# Reading a nanobody interface on a laminin EGF-like domain

The binder, a nanobody, covers a patch of loops on a laminin EGF-like domain-containing protein from Euteleostomi. This surface mixes aromatic side chains with small polar and charged ones.

Target sequence: MSGSKWLGPSTTHTAVDLALHALYPACNCSGRSEECHYDWELYRRTGHGGHCRNCRDHTAGPHCERCRQNYYRWDVRTACQPCNCNPAGSLNPQCDSTGTCACKATVTGWKCERCQDGFHSFSEGGCR

Starting nanobody: EVQLLESGGGEVQPGGSLRLSCAASGFAIFESPMSWYRQAPGKQREWVSVIFPDGKTWYAESVKGRFTISRDNAKNTLYLQMSSLRAEDTAVYYCVRKTRDVSSNTGSVIEYWGQGTLVTVKP

Predicted complex (target, then binder):
């Protein structure tokens, strides 16, 4: 969190915030961004006021520390991948950290791509 | 019951090769992502490689180009072919299955770990 190397030189702030910029901890973007938005209000409450912007490689979060919505990764050092949940079989386009999607009641498979045993006719509403 | 049994560890010279195996039971090995982790003496467990149900593979940067993960669905067995071994590869290697916890409905992940097999790269 704090104590990491400053990676994002740009901030959005008033003239007062510009004068105080050098006195506060730099934000850390995990190598995924060089841009940071300074938030004095947040810094006052938490001791860390920087938020990363324009996170690369489908990352998100104040430190580019997690995958964007509908992306996952197996390990923090690997690239974020799209969940690719089957729209017809899945309850949600979001998957868990293993890339496993949440399936409708009659549907199964890693990406909810097939019918459970005893069901058939895979379609937009699931299986019958 | 899910069980994972690793084998194939041993001592090897630098630059040598070993093939690790993980016999799986209680589930079909292609149903979920399967992975290898390792733990060197005095260090935390670290991820090595993963193979997904669709056959896509990923590797930690430290082993990329030297290790190959694969599986044999007919034998229900996961493999890790290790080559160009280095002293820093000395560790206990674990076969790991991570799957969705369907009982919780929260999207939690259940982890199943084997007992591990020791790989020692001697000078």
């Amino acid at each position: 969190m704090s104590g990491s190397k400053w990676l994002g030189p740009s901030t959005t702030h008033t003239a007062v915030d510009l004068a105080l910029h050098a006195l506060y901890p730099a934000c850390n973007c995990s190598g995924r961004s060089e841009e940071c938005h300074y938030d004095w209000e947040l810094y006052r409450r938490t001791g860390h006021g920087g938020h990363c912007r324009n996170c690369r490689d489908h990352t998100a979060g104040p430190h580019c520390e997690r995958c964007r919505q509908n992306y996952y990764r197996w390990d923090v050092r690997t690239a974020c991948q799209p969940c690719n949940c089957n729209p017809a079989g899945s309850l949600n386009p979001q998957c868990d950290s293993t890339g496993t999607c949440a399936c409708k009641a009659t549907v199964t498979g890693w990406k909810c791509e097939r019918c459970q045993d005893g069901f058939h006719s895979f379609s937009e509403g699931g299986c019958r | 019951e899910v069980q994972l049994l690793e084998s194939g560890g041993g001592e090897v010279q630098p630059g040598g090769s070993l093939r690790l195996s993980c016999a799986a039971s209680g589930f079909a090995i292609f149903e979920s992502p399967m992975s290898w982790y390792r733990q060197a003496p005095g260090k935390q467990r670290e991820w090595v490689s993963v193979i997904f149900p669709d056959g896509k593979t990923w590797y930690a940067e430290s082993v990329k180009g030297r290790f190959t993960i694969s599986r044999d669905n007919a034998k229900n067995t996961l493999y890790l072919q290790m080559s160009s071994l280095r002293a820093e590869d000395t560790a206990v290697y674990y076969c790991v299955r991570k799957t969705r916890d369907v009982s919780s409905n929260t999207g939690s992940v259940i982890e199943y770990w084997g007992q591990g097999t020791l790989v020692t790269v001697k000078p």

Numbering is sequential along each chain and follows no antibody scheme. Each mutant is compared with the baseline, the best design so far. All structures and outcomes here are computed from models of the interface rather than measured.

## 1. R100Y

Problem: Binder R100, in CDR3, rests against target T100 and A102. Is R100Y predicted to retain less affinity than the baseline?

Solution: Yes, far less is predicted. The mutant cannot be placed reliably, so its contacts are unknown. A rigid, neutral ring may be a poor substitute for flexible, positively charged arginine.

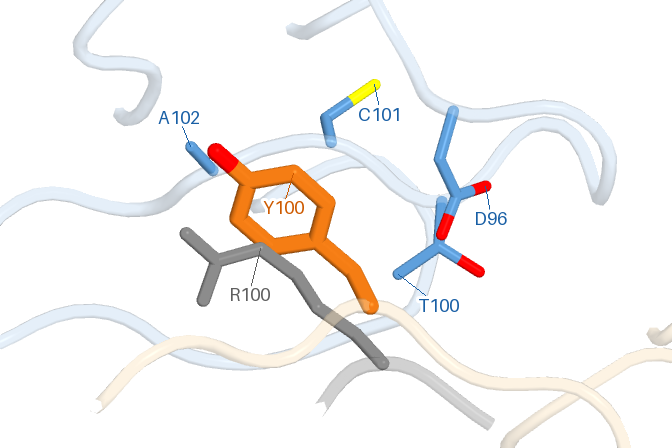
R100Y, with the old side chain in gray, the new one in orange, and target D96, T100, C101 and A102 in blue. Dashes in these pictures mark polar contacts in a single prediction; the text follows the consensus of the predictions, so the two can differ.

## 2. V109L

Problem: Binder V109, in CDR3, lies against target D96 and T98. Is V109L predicted to bind more strongly?

Solution: No, it appears comparable, and valine stays. Leucine only grazes target D96, S97 and T98, so its extra carbon seems to add nothing useful.

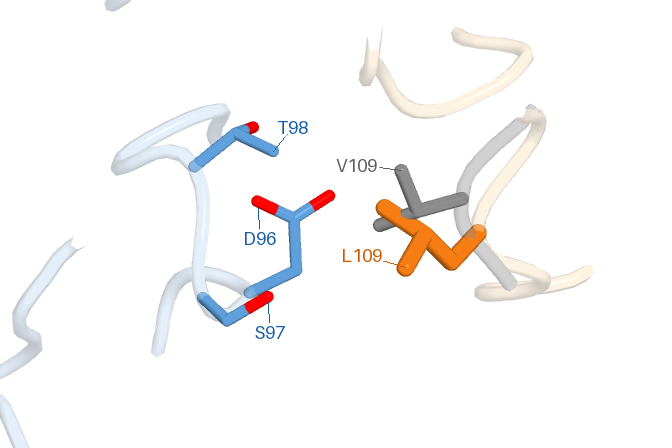
V109L beside target D96, S97 and T98.

## 3. E31D

Problem: Binder E31, in CDR1, has no lasting contact with the target. What happens to binding with E31D?

Solution: Predicted binding increases, and E31D joins the baseline. D31 forms a salt bridge with target R114. Since the charge is unchanged, the shorter side chain probably holds its carboxylate in a better position.

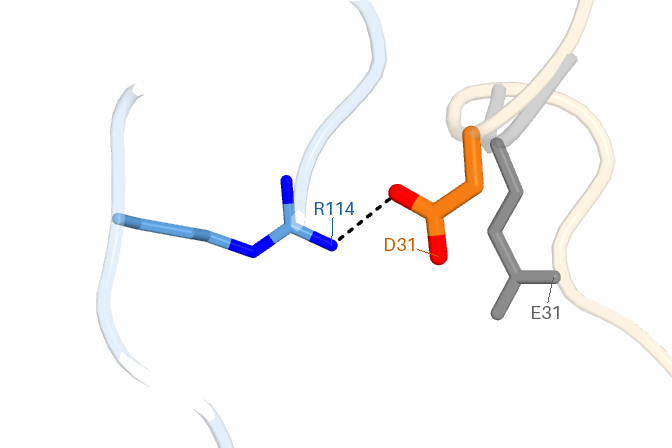
E31D beside target R114.

## 4. A28T/V102A

Problem: Binder A28 in CDR1 and V102 in CDR3 both lack consistent target contacts. Is A28T/V102A affinity-enhancing, affinity-reducing or neutral?

Solution: It is predicted to enhance affinity, and both mutations are carried forward. Neither new residue engages the target steadily, so contacts do not explain the gain, and neither mutation can be credited alone.

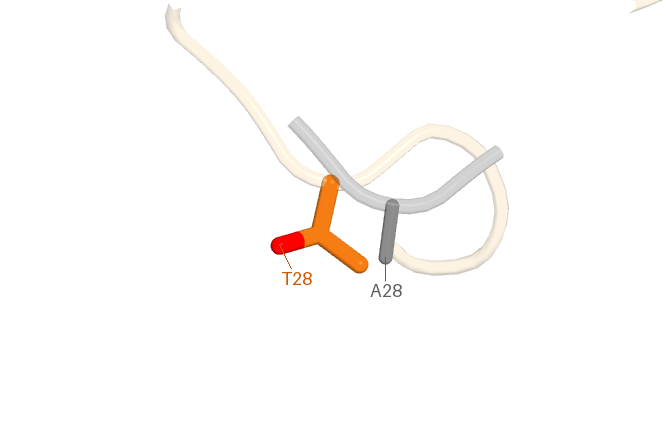
A28T, with no target residue near enough to draw.

## 5. W58L

Problem: Binder W58, in CDR2, leans on target T78 and Q81. Is W58L likely to harm binding?

Solution: No, it is predicted to help, and it enters the baseline. L58 merely brushes target T78. The bulky tryptophan may have constrained the fit nearby, though the reduced contact does not itself explain the improvement.

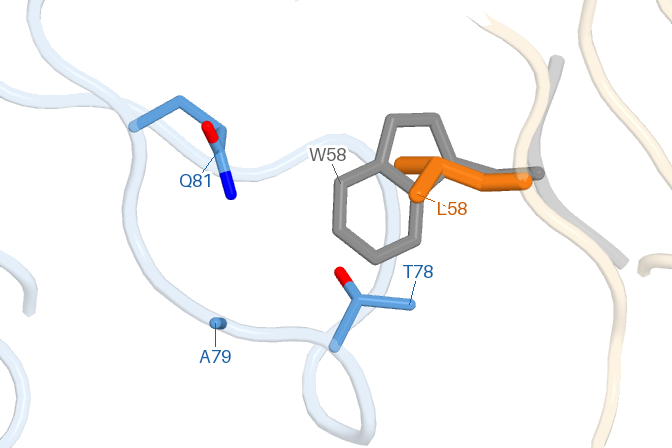
W58L beside target T78, A79 and Q81.

## 6. K98Y/G107R

Problem: In the binder's CDR3, K98 lies against target W74 and T98, while G107 skims target D96. Does K98Y/G107R retain less affinity than the baseline?

Solution: Yes, predicted affinity is much lower, and both mutations are dropped. No dependable binding arrangement emerges. Tyrosine might crowd target W74, or arginine might not fit where glycine sits, but the effects cannot be separated.

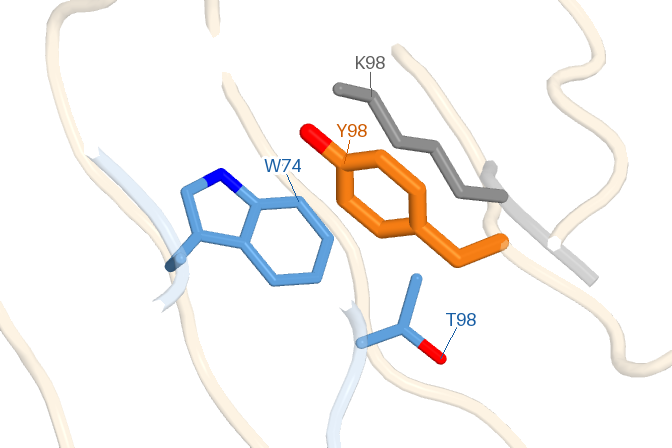
K98Y laid onto the earlier design's pose, with target W74 and T98.

## 7. P53G/R100I

Problem: Binder P53, in CDR2, meets target W110, and binder R100 meets target A102. Is P53G/R100I predicted to bind more strongly?

Solution: No, it appears to bind far more weakly, so the baseline stands. The mutant's placement is uncertain. Glycine could loosen CDR2, and isoleucine lacks arginine's reach and charge. Either or both may be responsible.

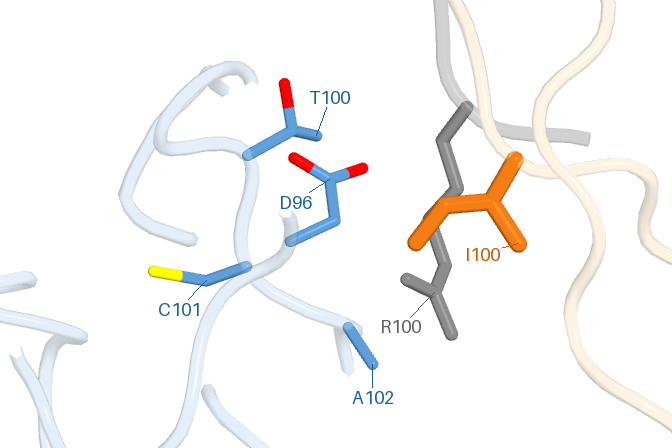
R100I beside target D96, T100, C101 and A102.

## 8. F52L

Problem: Binder F52, in CDR2, nestles against target Y72, W74 and W110. What happens to binding if F52L is introduced?

Solution: Predicted binding falls sharply, and phenylalanine stays. The model offers no trustworthy contacts for leucine. Hydrophobicity alone seems insufficient, probably because this aromatic cluster suits a broad, flat ring.

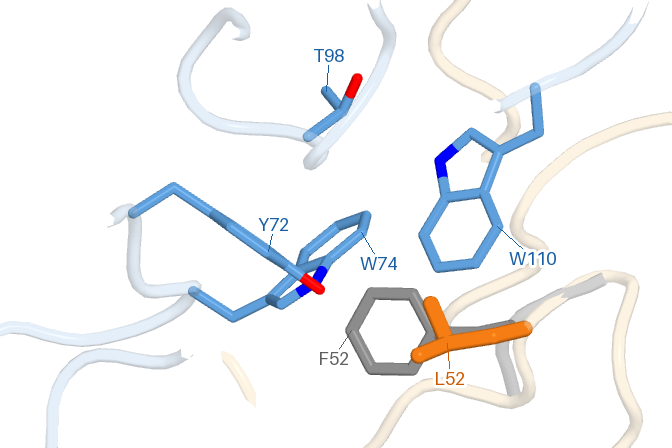
F52L beside target Y72, W74, T98 and W110.

## 9. K56Y

Problem: Binder K56, in CDR2, hydrogen-bonds to target Q81. Classify K56Y as affinity-enhancing, affinity-reducing or neutral.

Solution: The prediction is neutral, and lysine is kept. Y56 makes only glancing contact with target Q81. The lost hydrogen bond may be worth little, as is common where water competes for polar groups.

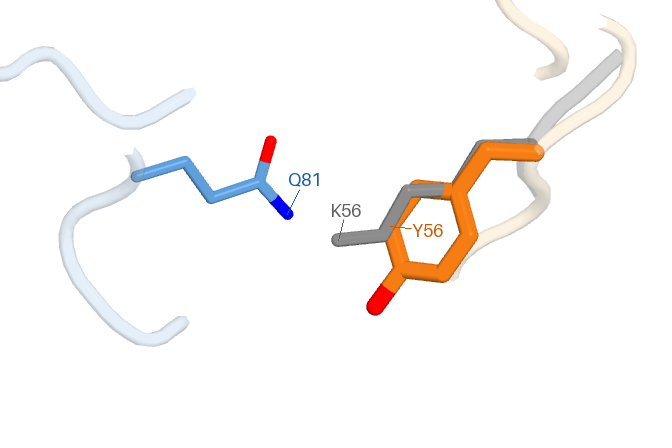
K56Y beside target Q81.

## 10. R100L

Problem: Binder R100 sits against target A102. Is R100L likely to harm binding?

Solution: Yes, severe harm is predicted, and arginine remains. The complex has no well-defined arrangement. Since tyrosine and leucine each fare badly here, the position probably depends on arginine's length or charge.

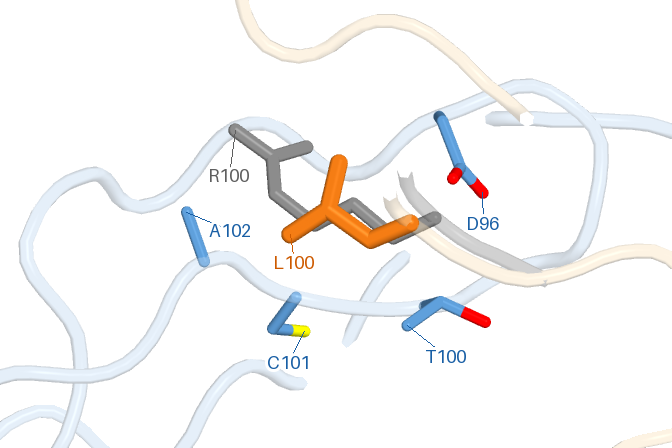
R100L beside target D96, T100, C101 and A102.

## 11. V50F

Problem: Binder V50, in CDR2, presses against target W74. Does V50F retain less affinity than the baseline?

Solution: Yes, it is expected to retain far less and is set aside. Its contacts cannot be assigned reliably. Several binder side chains already surround target W74, likely leaving too little room for another ring.

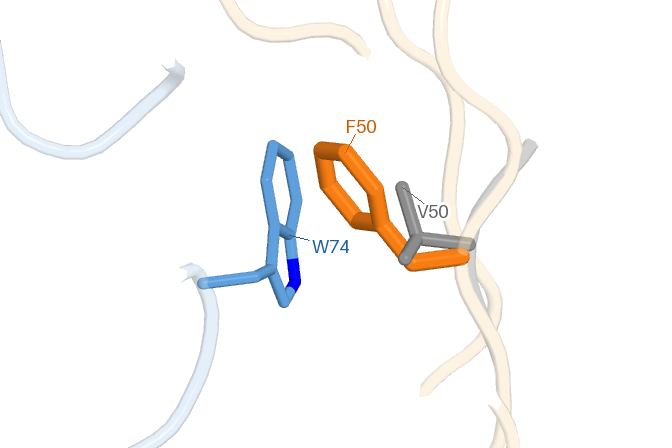
V50F laid onto the earlier design's pose, with target W74.

## 12. L58T/R100L

Problem: Binder L58 lightly touches target T78, and binder R100 rests on target A102. Is L58T/R100L predicted to bind more strongly?

Solution: No, it appears much weaker and is not kept. T58 just reaches target T78, while binder L100 settles against target T100. R100L causes a large predicted loss alone, so it is the likelier cause.

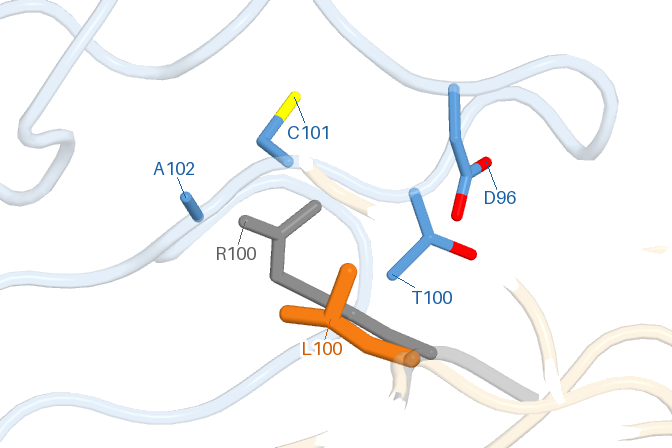
R100L in the double mutant, with target D96, T100, C101 and A102.

## 13. L58T

Problem: Binder L58 has only slight contact with target T78. What happens to binding with L58T alone?

Solution: Predicted binding stays about level, and leucine remains. T58 now sits more firmly against target T78, without evident benefit. The position seems to accept either smaller side chain, which supports attributing the previous loss to R100L.

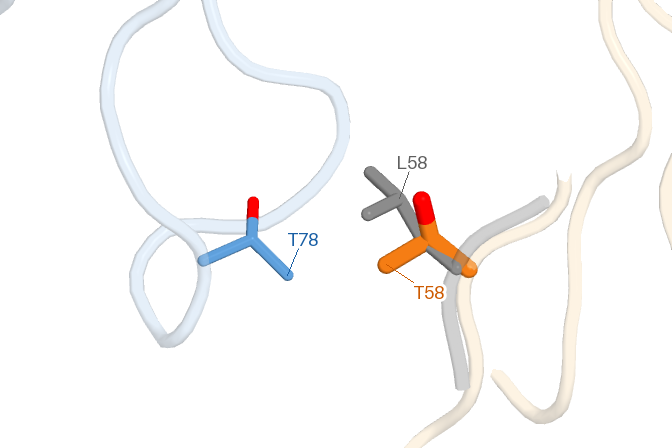
L58T beside target T78.

## 14. A102S/S104D

Problem: Binder A102 and S104, both in CDR3, make no persistent target contact. Classify A102S/S104D as affinity-enhancing, affinity-reducing or neutral.

Solution: It is predicted to be neutral, leaving the baseline unchanged. Neither new residue holds a target contact, although binder R100 gains a salt bridge with target D96. The cost of stripping water from those charges may offset their attraction.

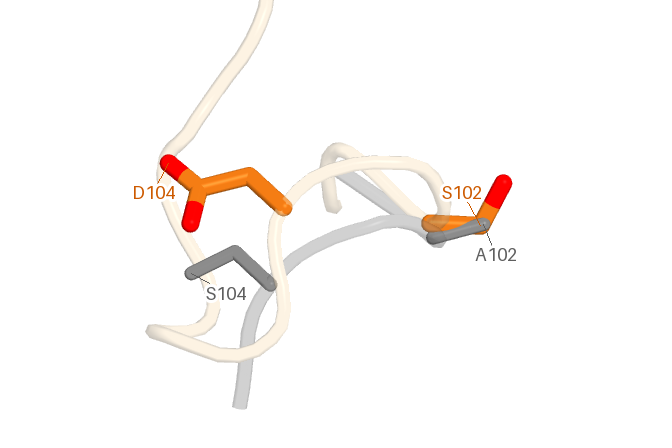
A102S/S104D, with no target residue near enough to draw.

## 15. V50N/P53N

Problem: Binder V50 contacts target W74, and binder P53 contacts target W110. Is V50N/P53N likely to harm binding?

Solution: Yes, a large loss is predicted, and neither mutation is kept. The model finds no convincing placement. Polar amides probably suit the tryptophan surfaces less well than valine and proline do, though each mutation's share is unknown.

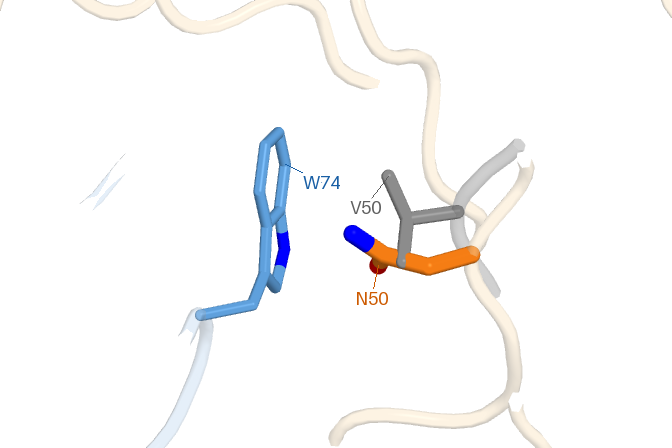
V50N beside target W74.

## The resulting design

The best design overall carries A28T/E31D/W58L/V102A. It is predicted to bind far better than the start, with moderate confidence in its modelled interface.

Final nanobody: EVQLLESGGGEVQPGGSLRLSCAASGFTIFDSPMSWYRQAPGKQREWVSVIFPDGKTLYAESVKGRFTISRDNAKNTLYLQMSSLRAEDTAVYYCVRKTRDASSNTGSVIEYWGQGTLVTVKP

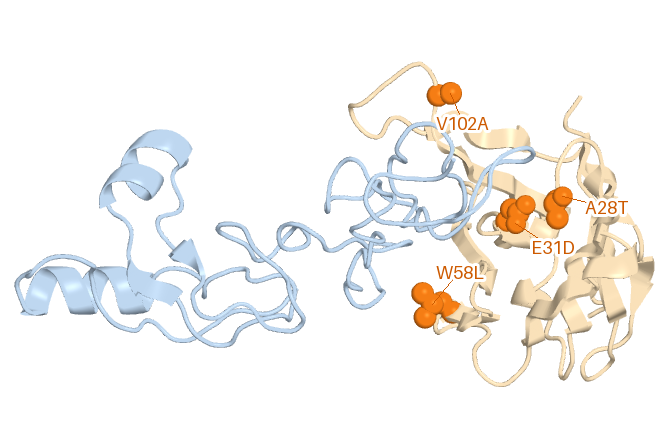
The final complex, with the target in pale blue, the binder in pale orange and side chains that differ from the start as orange spheres.

## What this target wants

The predictions favor a close fit around target W74 and W110. Binder P33, S35, W47, V50, F52 and K98 surround the first, with binder Y37 supplying a hydrogen bond, while binder P33, F52, P53 and D54 cover the second. Single mutations support an aromatic ring at binder position 52, compact valine at 50 and, beside target A102, arginine at 100. Support for binder P53 and K98 comes only from double mutants.

Elsewhere on the binder, the predictions favor aspartate at 31 to pair with target R114, leucine or threonine over tryptophan at 58, and T28 together with A102. Positions 56 and 109 tolerate the replacements tried. The changes to avoid are added bulk at 50, loss of the ring at 52, asparagines together at 50 and 53, and hydrophobic or aromatic substitutes for binder R100.